User: The target is a phosphotyrosine protein phosphatase I domain-containing protein from Elstera, possibly only one domain of it, and the binder is a 74-residue minibinder.
Target sequence: MLSSFVRWSAGVCLMDKIYNVLFLCSQNSARSIMAEALLNYWGKGRFKAYSAGSSPAGAVNPYAERLLQSLNMPVSTLRSKSWDEFAAEASPVMDFIFVVGDTLTADTLPTWPGQPMIANWEVDDPVGLAANGDDLAQVNAFRQAFRQLEHRVKIFSALRLDALTQMAMQARLSEIGLETV
Starting binder: QSSSSRFFSVSEEEENQARRILRRIRDEHPDVEFASSEFDEAVAKLLREEGVDDPARAFRIAFVLLQLLIASDQ

Co-folded model of the target and the binder:
């Protein structure tokens, strides 16, 4: 039985497609984790965000976790994991992939299921920037990376690509609608 | 030379179309607020003027346009 509203029998039911978005950096401990949390927050109802790494650290960085907790963003589902999990048959198919680490580029990625749109959103590594810094230096480096990611996420989530596509195609539908009433 | 500036599954023509649309938005709609209804209508009109009649191409061109806007707003 179909449970999706989009699959309902209306024929022209347009709709609330939820896009899958994968954020990548090398370790999946800081930047891609924060980006996942940000898009799940700003894009709720329109996007489902995930993150992964090429060489995962195996744990979320404590400063990323502390920052997200201080903003009341959920952290219990965040984990550092290999991008190989998204090549599996049971994994969600990605609609968008954003590379947020500085050591990866879009053209060096493995082949992904589907045909995701891929872009570079390079953000400086807060771990590297605050290396040998005290607690305050690390807090500030993570806040800076978070704000850079938040700015990009807000712009990305504000433009409704599917609605723009429909609007571009819609001239004929408007003509038909005017005729009927 | 670096392919890091290119977008997978987007042709060079589609990328050029997005750049032309961005230029026309800046030239013809300089005071229109990003993601307003006026902005969306302008982009949709410009997509039609570029001869884009396929929803998948329109989506790809709009995605490139969005990435160009993100990059320029940094």
């Amino acid at each position: 039985m179909l449970s999706s509203f989009v699959r309902w029998s209306a024929g022209v039911c347009l709709m609330d497609k939820i896009y899958n978005v994968l954020f990548l950096c090398s370790q999946n401990s800081a930047r891609s984790i924060m980006a996942e949390a940000l898009l799940n927050y700003w894009g709720k109802g329109r996007f489902k965000a995930y993150s992964a790494g090429s060489s995962p650290a195996g744990a979320v960085n404590p400063y990323a976790e502390r920052l997200l907790q201080s903003l009341n963003m959920p952290v219990s589902t965040l984990r550092s994991k290999s991008w190989d999990e998204f090549a599996a048959e049971a994994s969600p198919v990605m609609d968008f992939i954003f590379v947020v680490g500085d050591t990866l580029t879009a053209d060096t990625l493995p082949t992904w299921p589907g045909q995701p749109m891929i872009a570079n959103w390079e953000v400086d590594d807060p771990v590297g920037l605050a290396a040998n810094g005290d607690d305050l230096a690390q807090v500030n480096a993570f806040r800076q990376a978070f704000r850079q990611l938040e700015h990009r996420v807000k712009i990305f989530s504000a433009l409704r690509l599917d609605a723009l596509t429909q609007m571009a195609m819609q001239a004929r539908l408007s003509e038909i609608g005017l005729e009927t009433v | 030379q670096s392919s890091s500036s290119r977008f997978f599954s987007v042709s060079e023509e589609e990328e050029n179309q997005a750049r032309r649309i961005l230029r026309r938005i800046r030239d013809e709609h300089p005071d229109v607020e990003f993601a307003s209804s006026e902005f969306d209508e302008a982009v949709a009109k410009l997509l039609r003027e570029e001869g884009v009649d396929d929803p998948a191409r329109a989506f790809r061109i709009a995605f490139v346009l969005l990435q160009l806007l993100i990059a320029s707003d940094q």
How does this design sit before any mutation?

Advisor: It places two helices and two loop segments on the target. Every structure and every verdict on binding discussed here is computed; none has been measured.

In the binder's second helix, Asp40, Glu41 and Ala44 lie against the target's Met167, while Val43 meets Leu164. In its third helix, Phe59 touches the target's Tyr19, Phe96 and Leu161. One turn further on, Phe63 reaches Phe96, Phe98, Met117, Ile118, Ala119 and Leu161. Near the end of that helix, Ile70 covers Trp121, Arg152, Ile155 and Phe156, and Asp73 hydrogen-bonds to His151. The N-terminal loop adds Phe7 on Ala119 and Phe8 beside Ala106, Asp107 and Ile118. This starting design is the first incumbent.

User: Take phenylalanine 7 to tyrosine, together with alanine 62 to asparagine. How does that design fare?

Advisor: The pair is strongly disfavored by the calculation, so the starting design remains the incumbent. Phe7 rests on the target's Ala119 from the loop, and Ala62, in the third helix, only grazes Leu161. With both changed, the prediction no longer settles on a reliable placement, so there are no new contacts to compare. Both mutations add polar groups near nonpolar target residues, a possible reason, but the two can't be separated.

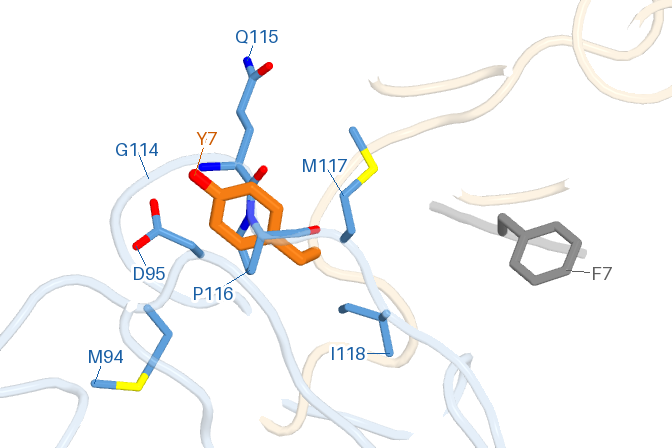
Phenylalanine 7 to tyrosine, laid onto the starting design's pose, with the old side chain gray, the new one orange and target residues including Gln115, Met117 and Ile118 blue. Dashes in these pictures mark polar contacts in a single prediction; the discussion ignores those that don't recur across predictions.

User: Now aspartate 40 to glutamate with lysine 45 to arginine, both in the second helix.

Advisor: The calculation favors this design, and both mutations carry forward in a new incumbent. Glu40 keeps the contact with the target's Met167 that Asp40 had. Residue 45 has no steady target contact before or after. Elsewhere, Phe59 gains contact with Asp162, and Ser4 loses its backbone hydrogen bond to Asn120. Both mutations preserve charge, and the contacts don't explain the gain or show which mutation matters.

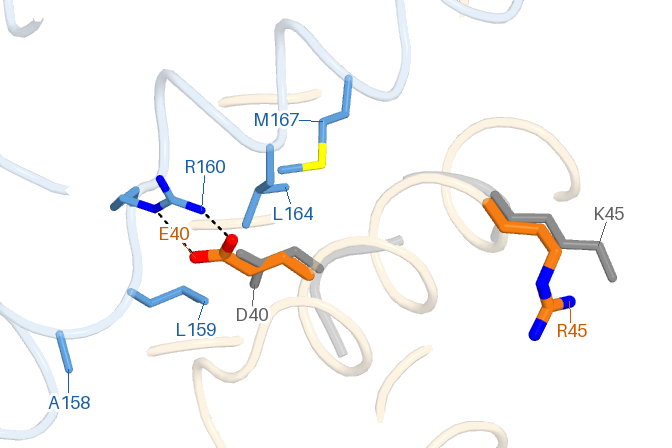
Aspartate 40 to glutamate and lysine 45 to arginine, near the target's Leu159, Arg160, Leu164 and Met167.

User: What about alanine 35 to tyrosine plus alanine 44 to leucine on that incumbent?

Advisor: Strongly disfavored; the incumbent is unchanged. Ala35 sits in the loop before the second helix, against the target's Ala158. Ala44 faces Met167 and Ala168 from the helix itself. The model finds no dependable placement for the variant. Both replacements are much bulkier than alanine, so crowding is a plausible inference, though either one might be responsible.

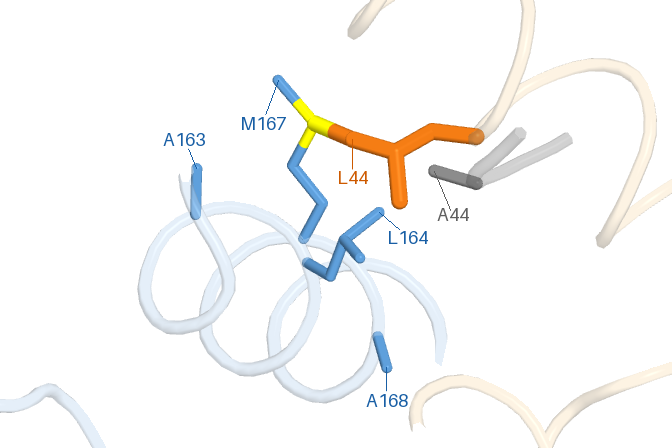
Alanine 44 to leucine, beside the target's Ala163, Leu164, Met167 and Ala168.

User: Suppose position 35 becomes leucine instead, and glutamine 67 becomes asparagine.

Advisor: That combination is disfavored by the calculation, and the incumbent stays. Leu35 trades the target's Ala158 for Leu159. In the third helix, Gln67 touches Ala119 and hydrogen-bonds to Trp121; Asn67 keeps the hydrogen bond but gives up Ala119. Contacts also disappear between Phe59 and Tyr19, Ile70 and Phe156, and Asp73 and Ile155. Asparagine's shorter side chain may account for the lost Ala119 contact, but the overall result belongs to the pair.

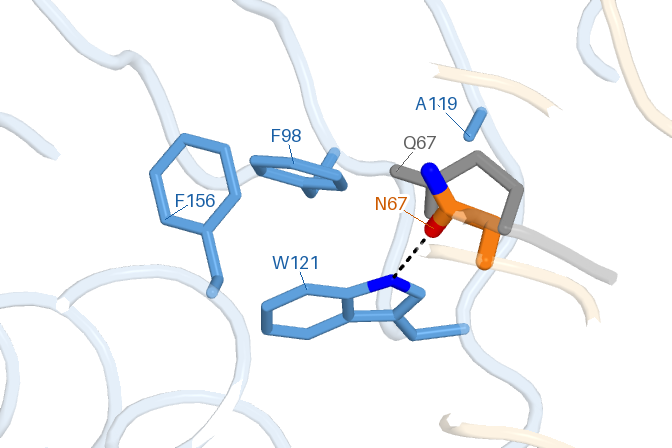
Glutamine 67 to asparagine, near the target's Phe98, Ala119, Trp121 and Phe156.

User: And glutamate 40 to tryptophan with alanine 58 to tyrosine?

Advisor: The calculation disfavors it by a wide margin, leaving the incumbent in place. Glu40 contacts the target's Met167, while Ala58, in the third helix, sits at the fringe of Thr165 and Met169. Once both are aromatic, no trustworthy interface is predicted. Two large rings replacing smaller side chains may not fit here, but nothing separates their effects.

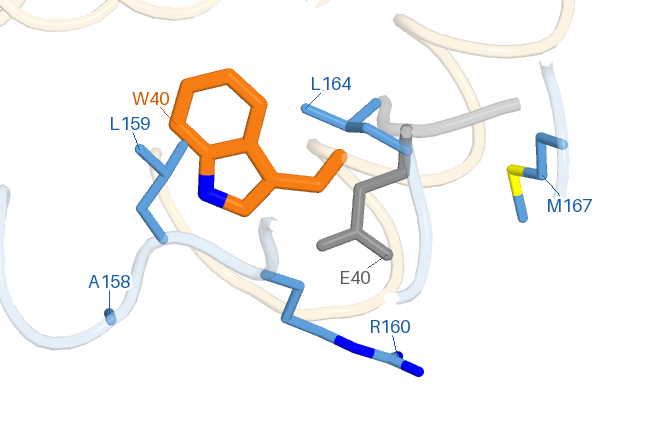
Glutamate 40 to tryptophan, near the target's Leu159, Arg160, Leu164 and Met167.

User: Next, aspartate 53 to proline and proline 55 to valine, around the start of the third helix.

Advisor: Another strongly disfavored design, so nothing carries forward. Asp53, in the loop, lies at the edge of the target's Met169 and Arg172, and Pro55 rests on Met169. The variant has no reliably predicted pose. Proline restricts the backbone, so moving it from 55 to 53 could disturb the way this helix begins; that is only an inference about the pair.

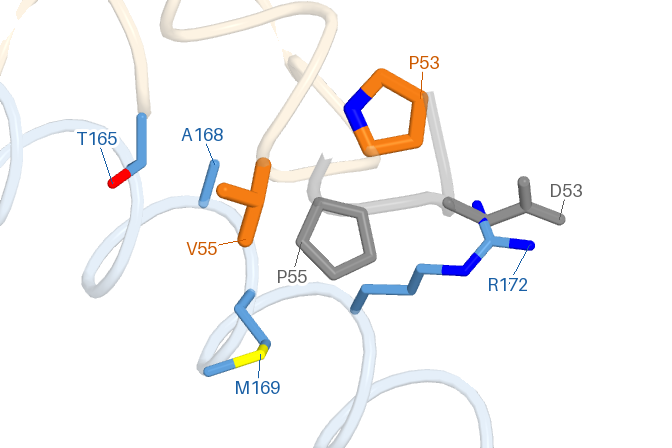
Aspartate 53 to proline and proline 55 to valine, near the target's Thr165, Ala168, Met169 and Arg172.

User: Try glutamate 40 back to aspartate, with glutamine 67 to valine.

Advisor: This is strongly disfavored, and the incumbent keeps Glu40 and Gln67. Asp40 still contacts the target's Met167. Val67 still touches Ala119 but loses the hydrogen bond to Trp121, as expected of a side chain with no polar group. Phe8 even gains contacts with Thr105 and Leu109 and a backbone hydrogen bond with Ile118, yet the prediction worsens. The lost bond at 67 may contribute, but the reversal at 40 came with it.

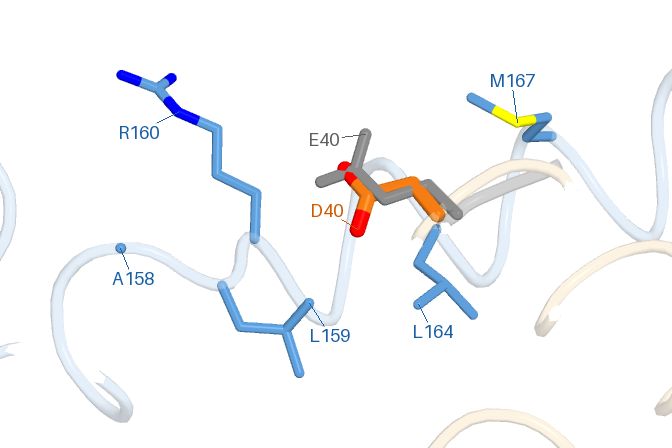
Glutamate 40 to aspartate, near the target's Ala158, Arg160, Leu164 and Met167.

User: Here is a single mutation: serine 9 to asparagine, in the N-terminal loop.

Advisor: It is neither favored nor disfavored by the calculation, and the incumbent stays as it is. Ser9 has no steady target contact. Asn9 lies against the target's Gln115, and its side chain hydrogen-bonds to the backbone of Pro116. Asparagine's polar side chain suits that role, but the new contacts bring no predicted benefit on this incumbent.

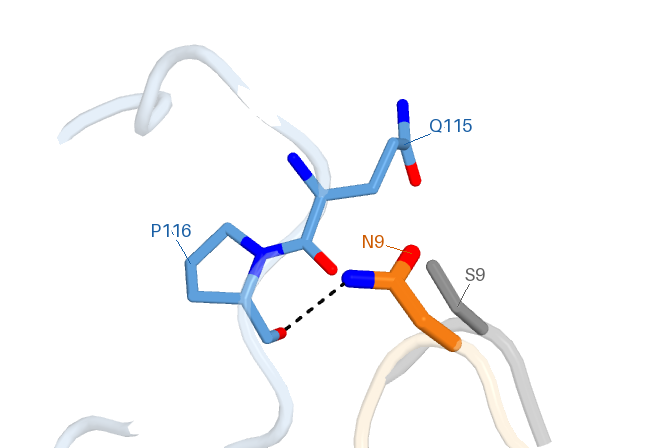
Serine 9 to asparagine, beside the target's Gln115 and Pro116.

User: What if alanine 62 becomes valine and phenylalanine 63 becomes histidine?

Advisor: The calculation strongly disfavors the pair, and the incumbent is retained. Ala62 makes marginal contact with the target's Leu161 and Leu164. Phe63 is far more engaged, meeting Phe96, Phe98, Met117, Ile118, Ala119 and Leu161. The variant's placement is too uncertain to read. Histidine is more polar than phenylalanine and so a poorer match for these mostly nonpolar neighbors, though valine 62 could also play a part.

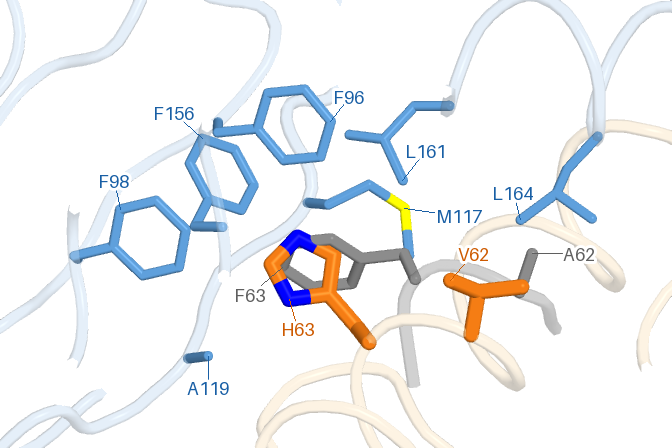
Phenylalanine 63 to histidine and alanine 62 to valine, near the target's Phe96, Phe98, Met117 and Leu161.

User: Then phenylalanine 59 to leucine, alone.

Advisor: This one is strongly favored by the calculation, and Leu59 enters the new incumbent. Both side chains touch the target's Tyr19, Phe96, Met117 and Leu161; leucine drops Asp162 and picks up Thr165. Elsewhere, the side chains of Ser9 and Glu40 gain hydrogen bonds to the backbones of Pro116 and Arg160, while Glu40 leaves Met167. A plausible reading is that the smaller leucine fits this site better while staying nonpolar. As the only mutation, it gets the credit for the predicted gain.

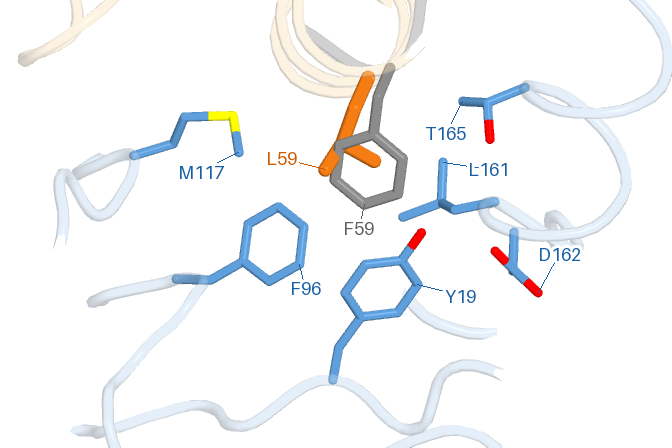
Phenylalanine 59 to leucine, near the target's Tyr19, Phe96, Leu161, Asp162 and Thr165.

User: Does a similar reduction work one turn along, with phenylalanine 63 to valine?

Advisor: No, it is strongly disfavored by the calculation, and Phe63 stays in the incumbent. Val63 keeps the target's Phe96, Met117 and Phe156 and gains Leu161, but loses Phe98, Ile118 and Ala119. Valine is nonpolar too, so the likelier problem is size: it seems too small to cover what phenylalanine covers. Here the mutation stands alone, so the predicted loss is its own.

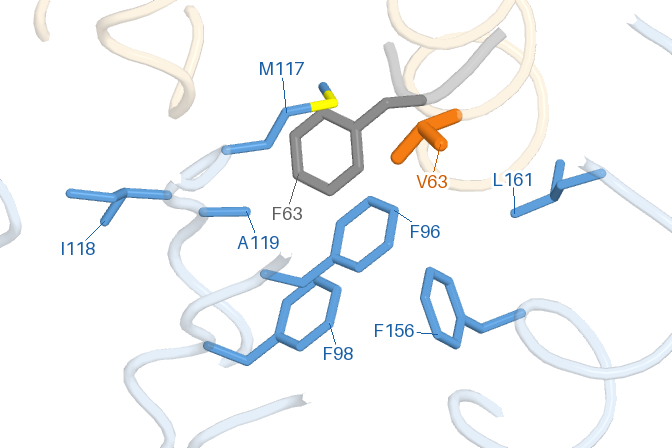
Phenylalanine 63 to valine, among the target's Phe96, Phe98, Met117, Ile118 and Ala119.

User: Let's revisit serine 9 to asparagine, this time with aspartate 73 to serine.

Advisor: The calculation favors this design, and both mutations join the incumbent. Ser9 already hydrogen-bonds to the backbone of the target's Pro116; Asn9 keeps that bond and adds contact with Gln115 and Pro116. Near the end of the third helix, Ser73 retains the hydrogen bond to His151 but loses Asp73's other contacts with His151 and Ile155. These mixed changes don't settle the cause. Asn9 alone made no difference on an earlier incumbent, but that design still had Phe59, so the credit remains shared.

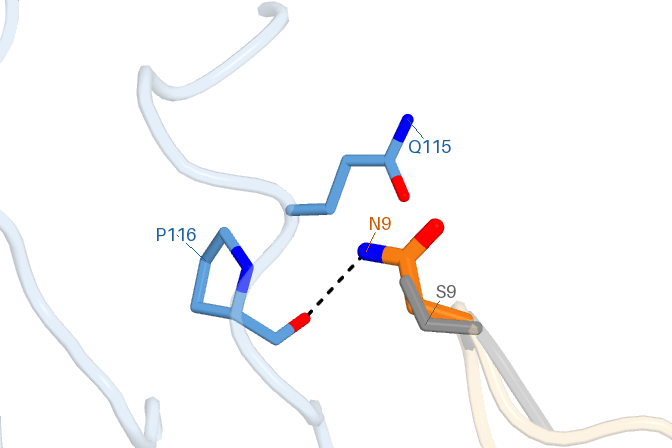
Serine 9 to asparagine, beside the target's Gln115 and Pro116.

User: How about aspartate 54 to phenylalanine with isoleucine 70 to alanine?

Advisor: That design is disfavored, and the incumbent holds. Residue 54 stays at the margin of the target's Met169 either way. Ile70 covers Trp121, Arg152, Ile155 and Phe156, whereas Ala70 keeps only Ile155 among them and gains a backbone hydrogen bond to His151. Alanine's small side chain probably explains the lost coverage, though phenylalanine 54 may also affect the outcome.

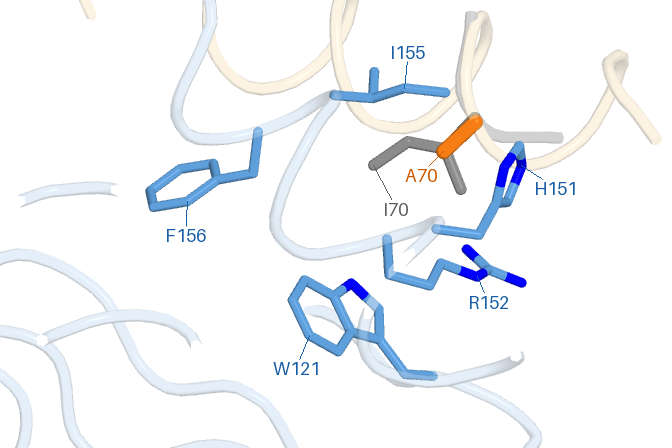
Isoleucine 70 to alanine, near the target's Trp121, His151, Arg152, Ile155 and Phe156.

User: Now leucine 59 to aspartate and phenylalanine 63 to leucine.

Advisor: The calculation strongly disfavors this, so Leu59 and Phe63 both remain. They sit together on the target's nonpolar surface, sharing Phe96 and Met117. No dependable pose emerges for the variant. A negative charge at 59 is a likely liability among such neighbors, but Leu63 changed at the same time.

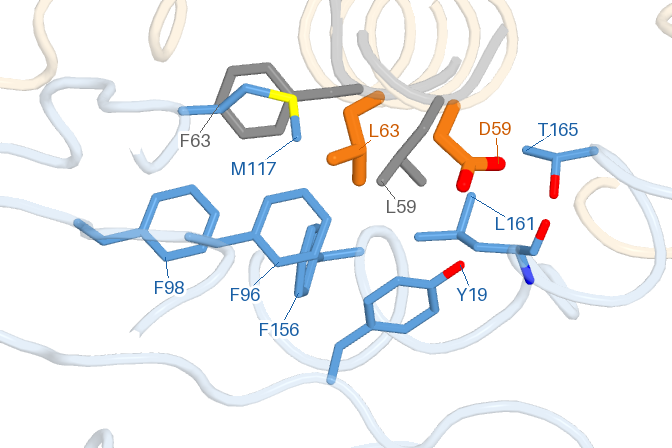
Leucine 59 to aspartate and phenylalanine 63 to leucine, laid onto the earlier design's pose, near the target's Tyr19, Phe96, Met117 and Leu161.

User: And phenylalanine 63 to leucine with alanine 44 to methionine?

Advisor: Strongly disfavored as well; the incumbent is unchanged. Ala44 touches the target's Met167 and Ala168, and Phe63 spans Phe96, Phe98, Met117, Ile118 and Ala119. Again the predicted placement is unreliable. Extra bulk at 44 and the loss of the aromatic ring at 63 are both candidate causes, and this design can't tell them apart.

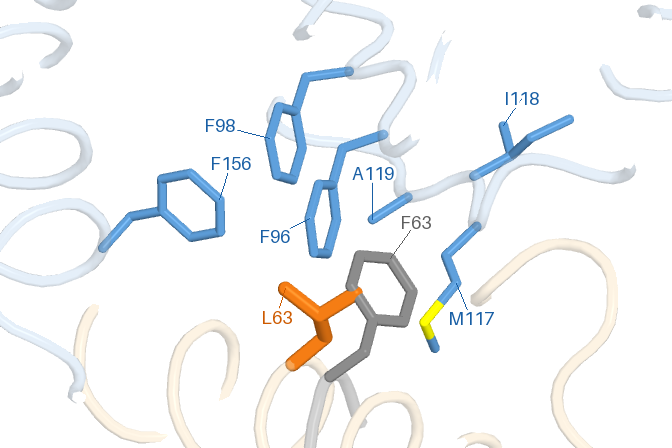
Phenylalanine 63 to leucine, among the target's Phe96, Phe98, Met117, Ile118 and Ala119.

User: Which design is best overall, and what does this target want from a binder?

Advisor: The best is the incumbent carrying Asn9, Glu40, Arg45, Leu59 and Ser73, strongly favored over the start by the calculation.
Final binder: QSSSSRFFNVSEEEENQARRILRRIRDEHPDVEFASSEFEEAVARLLREEGVDDPARALRIAFVLLQLLIASSQ

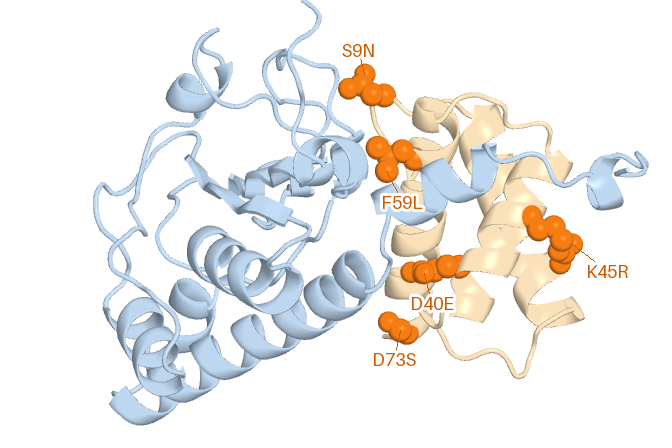
The whole final complex, with the target pale blue, the binder pale orange and the side chains that differ from the start shown as orange spheres.

The predictions favor a nonpolar core on the third helix. Position 63 wants phenylalanine: valine alone is strongly disfavored, and histidine and leucine fail in combinations. Position 59 wants leucine, which beats phenylalanine on its own; aspartate there fares badly, though only alongside Leu63. Isoleucine at 70 gives broad coverage, and its replacement by alanine is disfavored in a pair.

Around that core, small and polar side chains have their places. Alanine looks suitable at 35 and 44, where every larger residue tried is disfavored, always in company. Gln67 combines contact with Ala119 and a hydrogen bond to Trp121; asparagine and valine each lose one of these, again in disfavored pairs. Glutamate suits position 40, where the final model pairs it with the target's oppositely charged Arg160, but its separate contribution is untested. Asn9 and Ser73 are favored together, with hydrogen bonds to Pro116's backbone and to His151.

So the predictions advise keeping the large aromatic at 63, the leucine at 59 and the small residues facing Met167 and Ala158. They advise against charge or lost bulk in the core, and against assuming that an added contact means better predicted binding.